The starting design was an 84-residue minibinder, mostly β-strand, set against the 3-hydroxyacyl-[acyl-carrier-protein] dehydratase of Caldimonas brevitalea. All structures and binding effects described here were inferred by computation, and none was observed in an experiment.

Target sequence: MPALLATPVLLVEQDGYNATAALDVHADEPVLSGHYPGFAVLPGVCVIDTVRRAAQLCRPADAQHGVFDTVESARFLEPVFPGDRMRITLRWEPGREGDGWRCTGAVTVEDGKVATIRLRYRVSEVCQ

Starting binder sequence: SETVELYFVYKEENGEHDEYGAYKTLEEAEKEAKKRGGKVTKVVITFDSDSWTVDYYYVDSDEPYKSLLVEVDEDGNQTVTPLN

Folding the sequences together gives this model.
């Protein structure tokens, strides 16, 4: 599955419904080069996609049949720059309606909060 | 293919582009934009097995003002192509 950043997300630690992942933002990322002015800051879509990729790596056992549904929201508190290391702390919770799942990714750079991304997973239709 | 549609809240001043958040509805985004003195853009991400597209729209337009195409070639190399 393609991703906005070519650099892989590394799963650092997983413990049940919590996990930590990381991604180094390299200045030579294809999305940061070329014809787009103002790419001195990592675009928010790249932060969102990074958290989505991290979430896919760390689904808890209860959510193994869950499939990515959508992004519910994102908050960007500080810019992320080329050269930064994003650290993503993920927490999984049951969905509000009693089915599906939510996953919240808190992104930090050098121990400062830079973003919070909220994801929704739906239950896959699995027959017998 | 699948799509994710979000309304981004941002502000541009002195040549800088600051993003504050992204929301599922225009109403949520406009509320935050009013609080921040910012603007809203609609961003549609469409993805498939070996490519995906990011399209940026002014909220009152049906044509994107900026687009990116991300592809993975047969050698596994990722490329990003602006489409505007």
């Amino acid at each position: 599955m393609p991703a906005l950043l070519a650099t892989p997300v590394l799963l650092v630690e997983q413990d049940g419904y919590n996990a930590t992942a990381a991604l180094d933002v390299h200045a030579d990322e294809p999305v940061l080069s070329g014809h787009y002015p103002g790419f001195a800051v990592l675009p928010g879509v790249c932060v969102i996609d990074t958290v989505r990729r991290a979430a896919q790596l760390c689904r808890p056992a209860d959510a193994q049949h869950g499939v990515f549904d959508t992004v519910e929201s994102a908050r960007f508190l500080e810019p992320v720059f080329p050269g930064d290391r994003m650290r993503i702390t993920l927490r999984w919770e049951p969905g509000r309606e009693g089915d599906g799942w939510r996953c919240t990714g808190a992104v930090t750079v050098e121990d400062g909060k830079v973003a919070t991304i909220r994801l929704r997973y739906r239950v896959s239709e699995v027959c017998q | 293919s699948e799509t994710v549609e979000l309304y981004f809240v941002y502000k541009e001043e002195n040549g800088e582009h600051d993003e504050y958040g992204a929301y599922k509805t225009l109403e949520e985004a406009e509320k935050e934009a009013k609080k921040r003195g910012g603007k809203v853009t609609k961003v549609v991400i469409t993805f498939d097995s070996d490519s995906w597209t990011v399209d940026y729209y002014y909220v009152d337009s049906d044509e994107p003002y900026k687009s990116l195409l991300v592809e993975v070639d047969e050698d596994g190399n990722q490329t990003v192509t602006p489409l505007n």

The binder's second strand paired with a target strand, through backbone hydrogen bonds from Y20 to target F76 and from A22 to target A74. Beside that seam, binder F8 lay against target G44, V45, I48 and F76, while binder V4, L6 and F47 covered target F68 and V71 between them. Binder W52, V72 and Q78 met the target's N-terminal loop, and binder V80 rested on target P30 and V31. Edit positions below always refer to the binder.

The first variant changed L to I at position 6, K to L at 66 and Q to Y at 78, and it ranked far lower than the start. I6 still touched target V71, and position 66 had no steady contact either way. Q78 had hydrogen-bonded to the backbone of target A3 and L4, whereas Y78 kept only the bond to A3 and lay against A3 and A6. Elsewhere, binder V4 left target F68 and V71, and binder K24 lost its bond to target T70 and came near the like-charged target R120. The damage was scattered and could not be assigned to one edit.

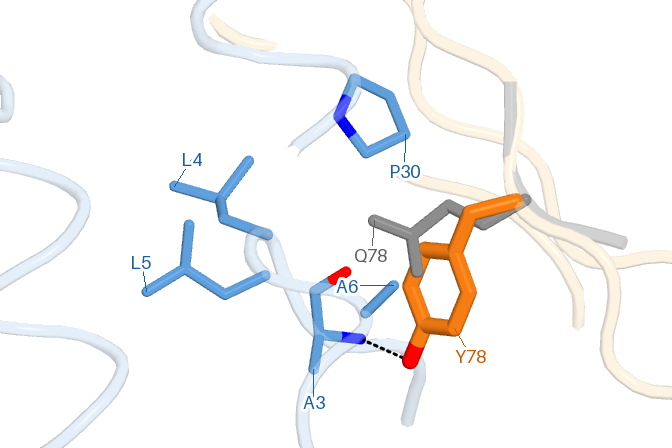
Q to Y at position 78 beside target A3, L4, L5, A6 and P30, with the old side chain gray, the new one orange and target residues blue. Only one of the repeated predictions is pictured each time, with dashes for its possible hydrogen bonds; only those that persist from model to model count as bonds in the text.

Changing D to F at position 50 and V to A at 72 gave what was expected to be a much weaker binder. Loop position 50 only grazed target P2 with either side chain. V72 had packed against that proline, and the shorter alanine hardly reached it. The pose shifted, and binder Q78 lost its bond to target L4 and its contact with A6. Removing support from P2 may have loosened the hold on the whole loop.

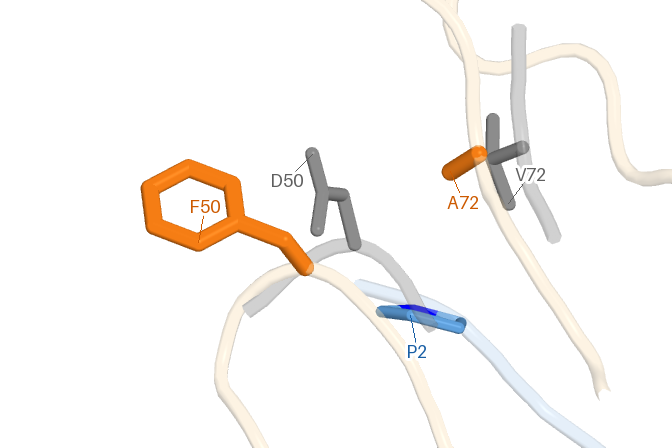
V to A at position 72 and D to F at 50, with target P2.

A variant with D to Y at position 48, S to A at 49 and V to R at 54 was far inferior by the score. Positions 48 and 49 stayed at the fringe of target P2. R54 reached target V45, which the valine had only brushed, but it brought a charge to a nonpolar surface, a plausible cost. Binder I45 and Q78 picked up contacts with target V45 and P30, respectively. Meanwhile binder W52 lost target D49, V72 lost P2, and Q78 lost its bond to L4.

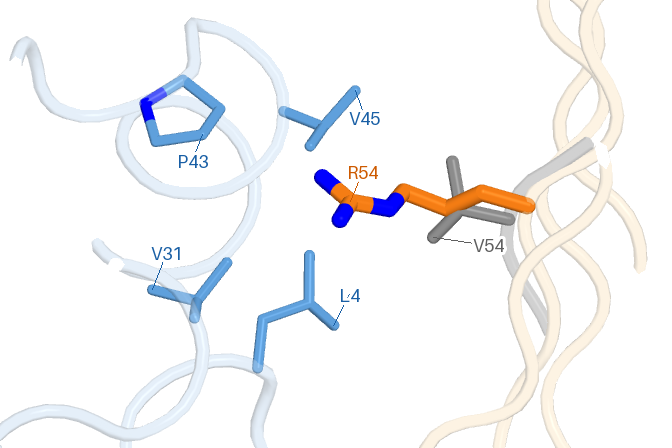
V to R at position 54, among target L4, V31, P43 and V45.

With D to L at position 48 and D to F at 50, the design was less likely to bind, by the model. Both positions skimmed target P2 before and after, so the contacts did not explain the drop. Two aspartates, well suited to water, had been traded for greasy side chains that found no new packing on the target.

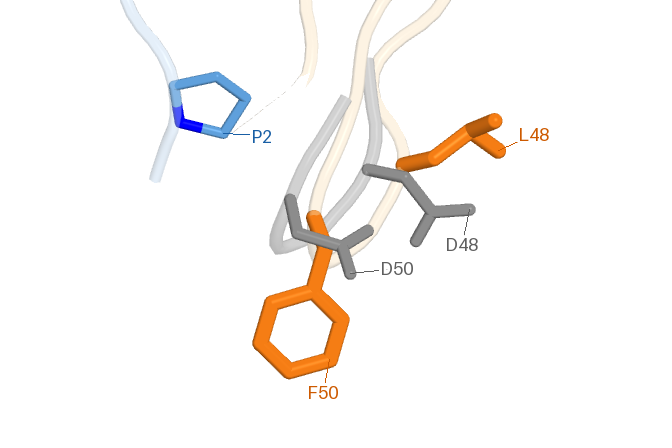
D to L at position 48 and D to F at 50, near target P2.

The edits E to W at position 19, Y to F at 20 and Q to I at 78 together ranked far lower. The binder could not be placed reliably, so only the old contacts were informative. E19 had hydrogen-bonded to the backbone of target G44 and leaned on F76, and tryptophan lacks its carboxylate. Isoleucine has no polar group to replace the bonds from Q78 to target A3 and L4. Y20 paired through its backbone, which phenylalanine could in principle also do.

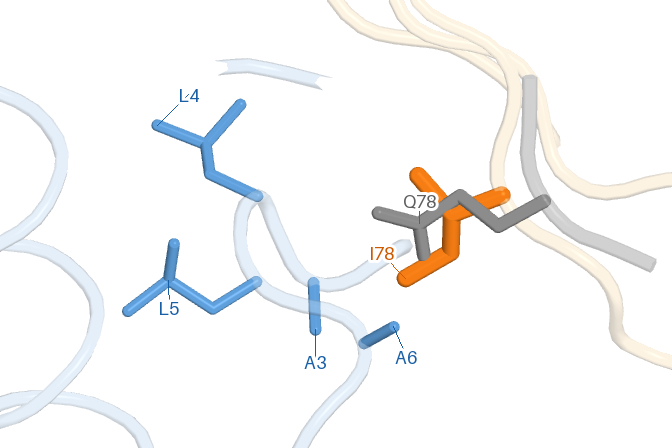
Q to I at position 78, alongside target A3, L4, L5 and A6.

Next came F to I at position 8, S to G at 49 and V to I at 80, a much weaker binder in the prediction. No dependable pose emerged. The F8 ring had spanned the patch around target V45, I48 and F76, which a smaller, branched side chain might cover poorly. Isoleucine also added bulk where V80 met target P30 and V31, and glycine added flexibility to a loop near target M1 and P2. Any of these could have contributed.

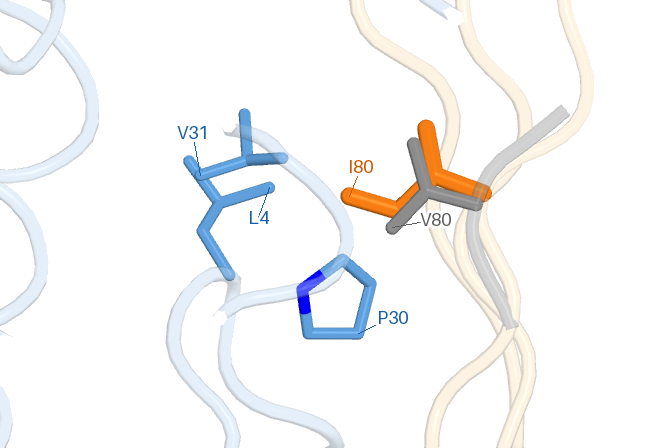
V to I at position 80, with target L4, P30 and V31.

Replacing G with R at position 21 and K with L at 24 made binding far less likely, by the model, and left the pose uncertain. G21 sat between the binder's two strand-pairing residues, close to target A74, R75 and F76. An arginine there might have crowded the seam or been repelled by R75. Leucine could not supply the hydrogen bond that the K24 side chain offered target T70.

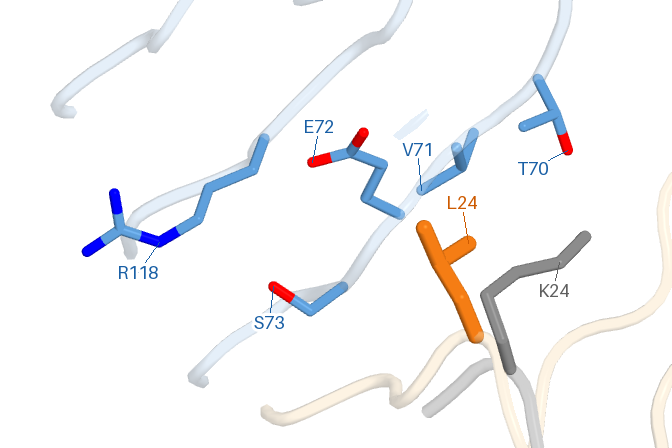
K to L at position 24, laid onto the earlier design's pose, by target T70, V71, E72, S73 and R118.

The combination of G to Y at position 21, D to Q at 50 and Y to H at 56 was also greatly inferior by the score. Its placement was unresolved. D50 and Y56 had only glancing contacts, with target P2 and V45 respectively. Position 21 had again received a large side chain, this time uncharged, which suggested that room at the seam was limited, although neither variant isolated that edit.

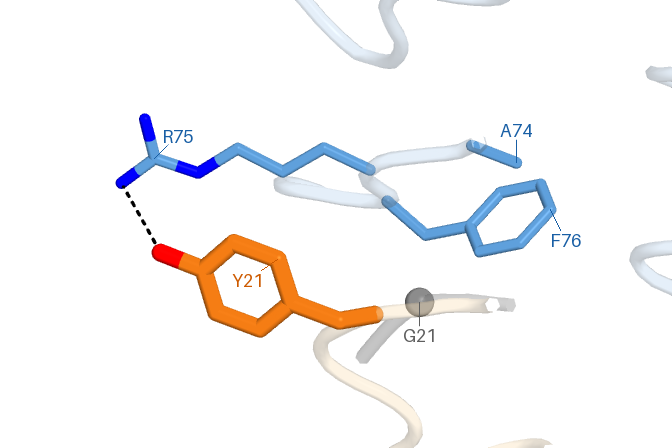
G to Y at position 21, opposite target A74, R75 and F76.

F to Y at position 8, K to L at 24 and Y in place of L at 68 produced a design expected to bind much more weakly. Without a trustworthy pose, the reasons were conjectural. Tyrosine brought a hydroxyl to the mostly nonpolar site of F8, where it might have lacked a partner. Position 24 again lost its amine, and a larger ring replaced the leucine that had touched target Y36.

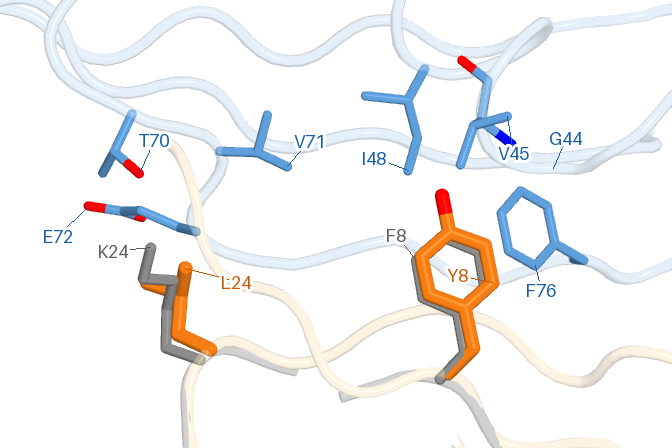
F to Y at position 8 and K to L at 24, laid onto the earlier design's pose, with target G44, V45, I48, T70, V71, E72 and F76.

A variant carrying A to T at position 22, Y to Q at 56 and V to A at 80 ranked far below the start. It too had no settled position on the target. A22 had paired with the backbone of target A74, and a branched threonine may have fitted badly there. Alanine at 80 offered less surface to target P30 and V31, while glutamine at 56 removed a ring from the vicinity of target V45.

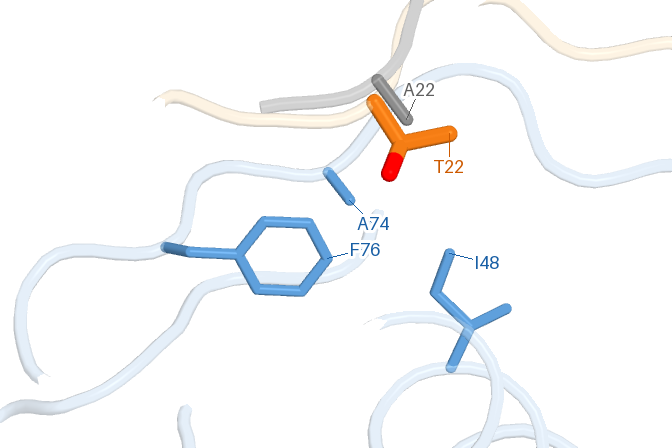
A to T at position 22, near target I48, A74 and F76.

Changing L to V at position 68 and P to K at 82 gave a design expected to be a stronger binder. L68 and P82 had both packed against target Y36. Afterwards V68 had no steady contact and K82 only brushed target H35, so the contacts did not account for the gain. Valine is well suited to a strand and lysine to an exposed edge, which may have helped the binder itself. Packing on Y36 appeared dispensable. Both edits were carried forward, and this variant became the current lead.

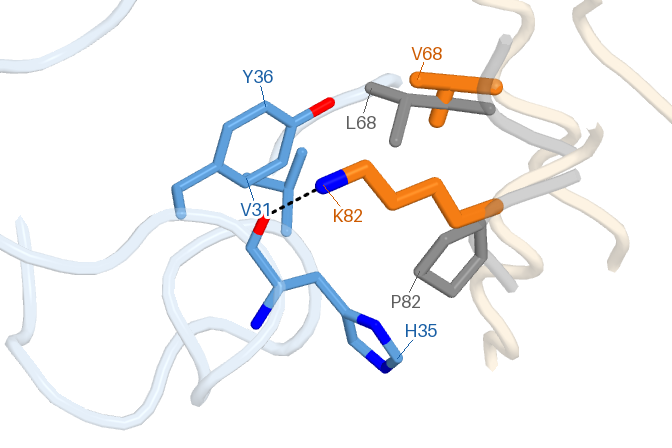
P to K at position 82 and L to V at 68, with target V31, H35 and Y36.

On that background, F to Y at position 8, Y to K at 56 and Q to K at 78 ranked far lower than the current lead. The model found no convincing arrangement for the pair. The hydroxyl had returned to the nonpolar site at position 8, and K56 placed a charge near target V45. Lysine at 78 could still donate hydrogen bonds, but whether it reached the backbone of target A3 or L4 was unknown.

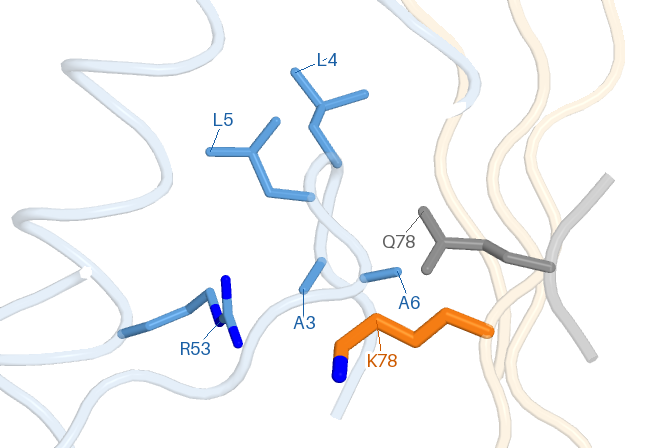
Q to K at position 78, with target A3, L4, L5, A6 and R53.

The variant with E to K at position 16, D to N at 50 and Q to R at 78 was superior by the score. Position 16 made no steady contact before or after, and N50 stayed marginal to target P2. R78 kept the hydrogen bond to the backbone of target A3 and the packing on A6, though not the bond to L4. Arginine suits such a site, with a long stem for packing and a tip that donates hydrogen bonds. Binder W52 also lost a contact with target R52. No added contact explained the gain, and the move toward positive charge was only a possible cause. All three edits entered the current lead.

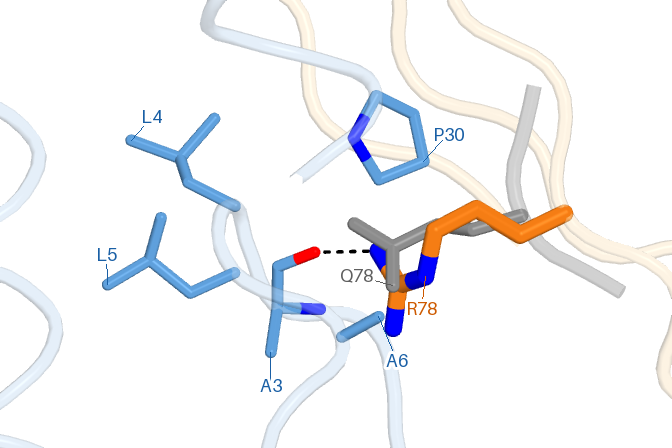
Q to R at position 78, beside target A3, L4, L5, A6 and P30.

Editing F to Y at position 8, Y to R at 20 and R to F at 78 left the design much less likely to bind, by the model. Y8 held on to target V45 and F76 but lost G44 and I48, consistent with a poorer fit. R20 preserved the backbone pairing with target F76. F78 spread over target A3, L5, A6 and P30 but gave up the hydrogen bond. Binder F47 exchanged target R52 for M1, binder K24 lost a bond to the backbone of target V71, and a salt bridge from binder E2 to target R122 disappeared. Broader packing at 78 had not offset these changes.

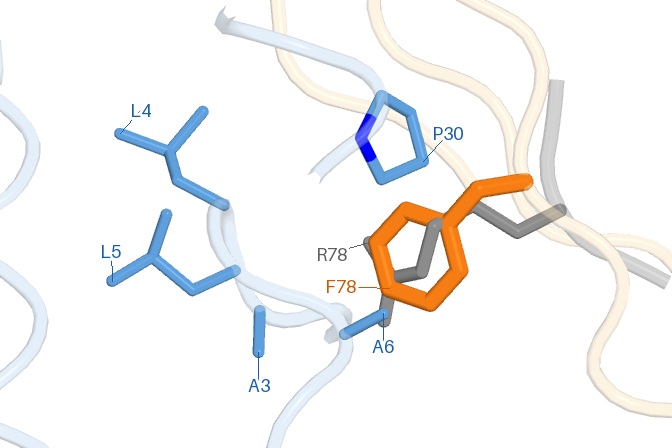
R to F at position 78, against target A3, L4, L5, A6 and P30.

F to I at position 47, S to E at 49 and Y to E at 58 ranked about level with the current lead, which was kept. I47 still touched target R52 but no longer reached F68. E49 remained peripheral to target P2, position 58 stayed off the interface, and binder K24 gained packing on target E72. The ring at 47 thus seemed replaceable, at least in this combination.

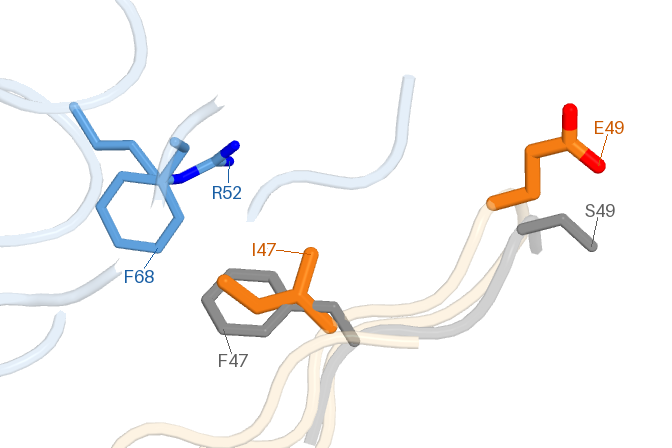
F to I at position 47 and S to E at 49, with target R52 and F68.

With K to A at position 24, T to I at 46 and V to I at 54, the predicted binding was essentially unchanged, and the current lead stayed. K24 had hydrogen-bonded to target T70 and the backbone of V71. A24 instead packed on target E72 and formed a backbone-to-backbone bond with it, which may have compensated. I54 touched target L4 as the valine had, and I46 made no steady contact. Binder F47 and R78 gained target M1 and P30, respectively, while binder E2 lost its salt bridge, V4 lost V71 and F8 lost I48.

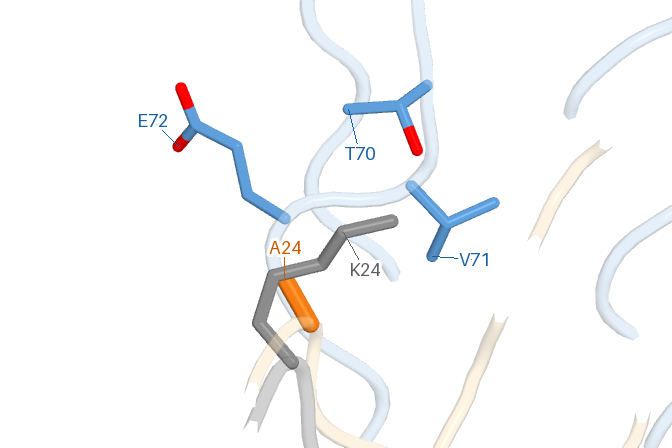
K to A at position 24, next to target T70, V71 and E72.

Substituting K to H at position 24 and D to F at 48 was expected to give a much weaker binder. H24 rested on target T70 with neither the lysine's hydrogen bonds nor the backbone bond seen with alanine. F48 scarcely met target P2, and binder V54 slipped off target L4. The blame could not be divided, although every variant that replaced D48 with a greasier side chain had ranked lower.

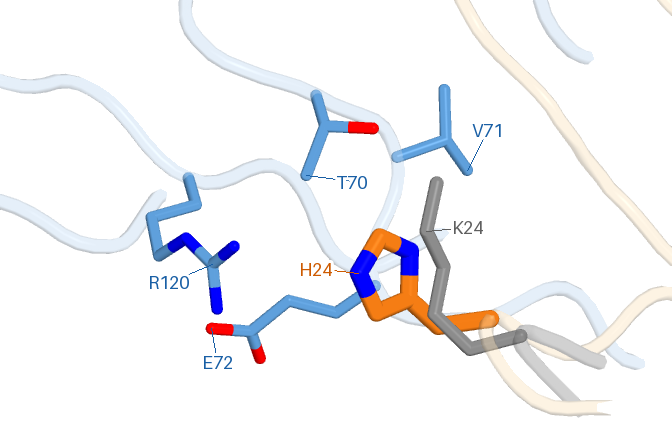
K to H at position 24, with target T70, V71, E72 and R120.

The best design overall was the current lead, which ranked higher than the start and had a confidently predicted interface. It carried E to K at position 16, D to N at 50, L to V at 68, Q to R at 78 and P to K at 82.

Final binder sequence: SETVELYFVYKEENGKHDEYGAYKTLEEAEKEAKKRGGKVTKVVITFDSNSWTVDYYYVDSDEPYKSVLVEVDEDGNRTVTKLN

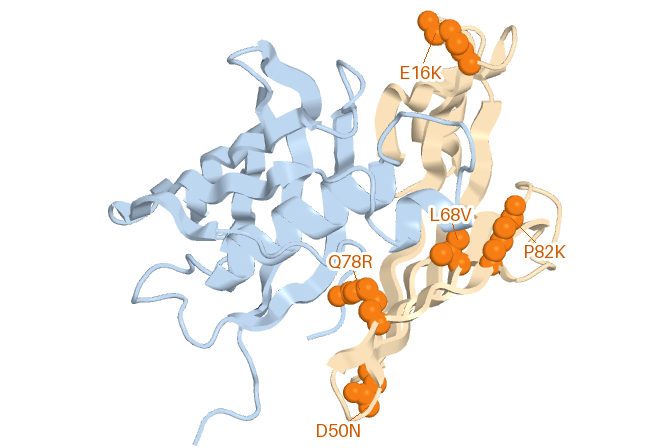
The whole final complex, with the target pale blue, the binder pale orange and the side chains that differ from the start as orange spheres.

The predictions favored a binder that paired its backbone with target A74 and F76 through positions 22 and 20, with small residues at 21 and 22 and E19 bonded to target G44. They favored phenylalanine at 8 on the patch around target V45 and I48, aliphatic residues at 4 and 6 over target F68 and V71, and valine at 80 on target P30 and V31. The target's N-terminal loop was best held by W52, a valine or isoleucine at 54, and an arginine at 78 that both packed and bonded to the backbone. At the rim, K24 bonded to target T70 and V71 and E2 paired with target R122, although one variant gave up both without a net loss.

The model disfavored variants with bulk at 21, isoleucine or tyrosine at 8, leucine or histidine at 24, charge at 54, alanine at 72, or aromatic or aliphatic side chains at 48, 50 and 78. Because edits always came in groups, these preferences remained inferences, but the predictions consistently favored keeping the strand pairing and its nonpolar neighbors intact and leaving the fringe polar.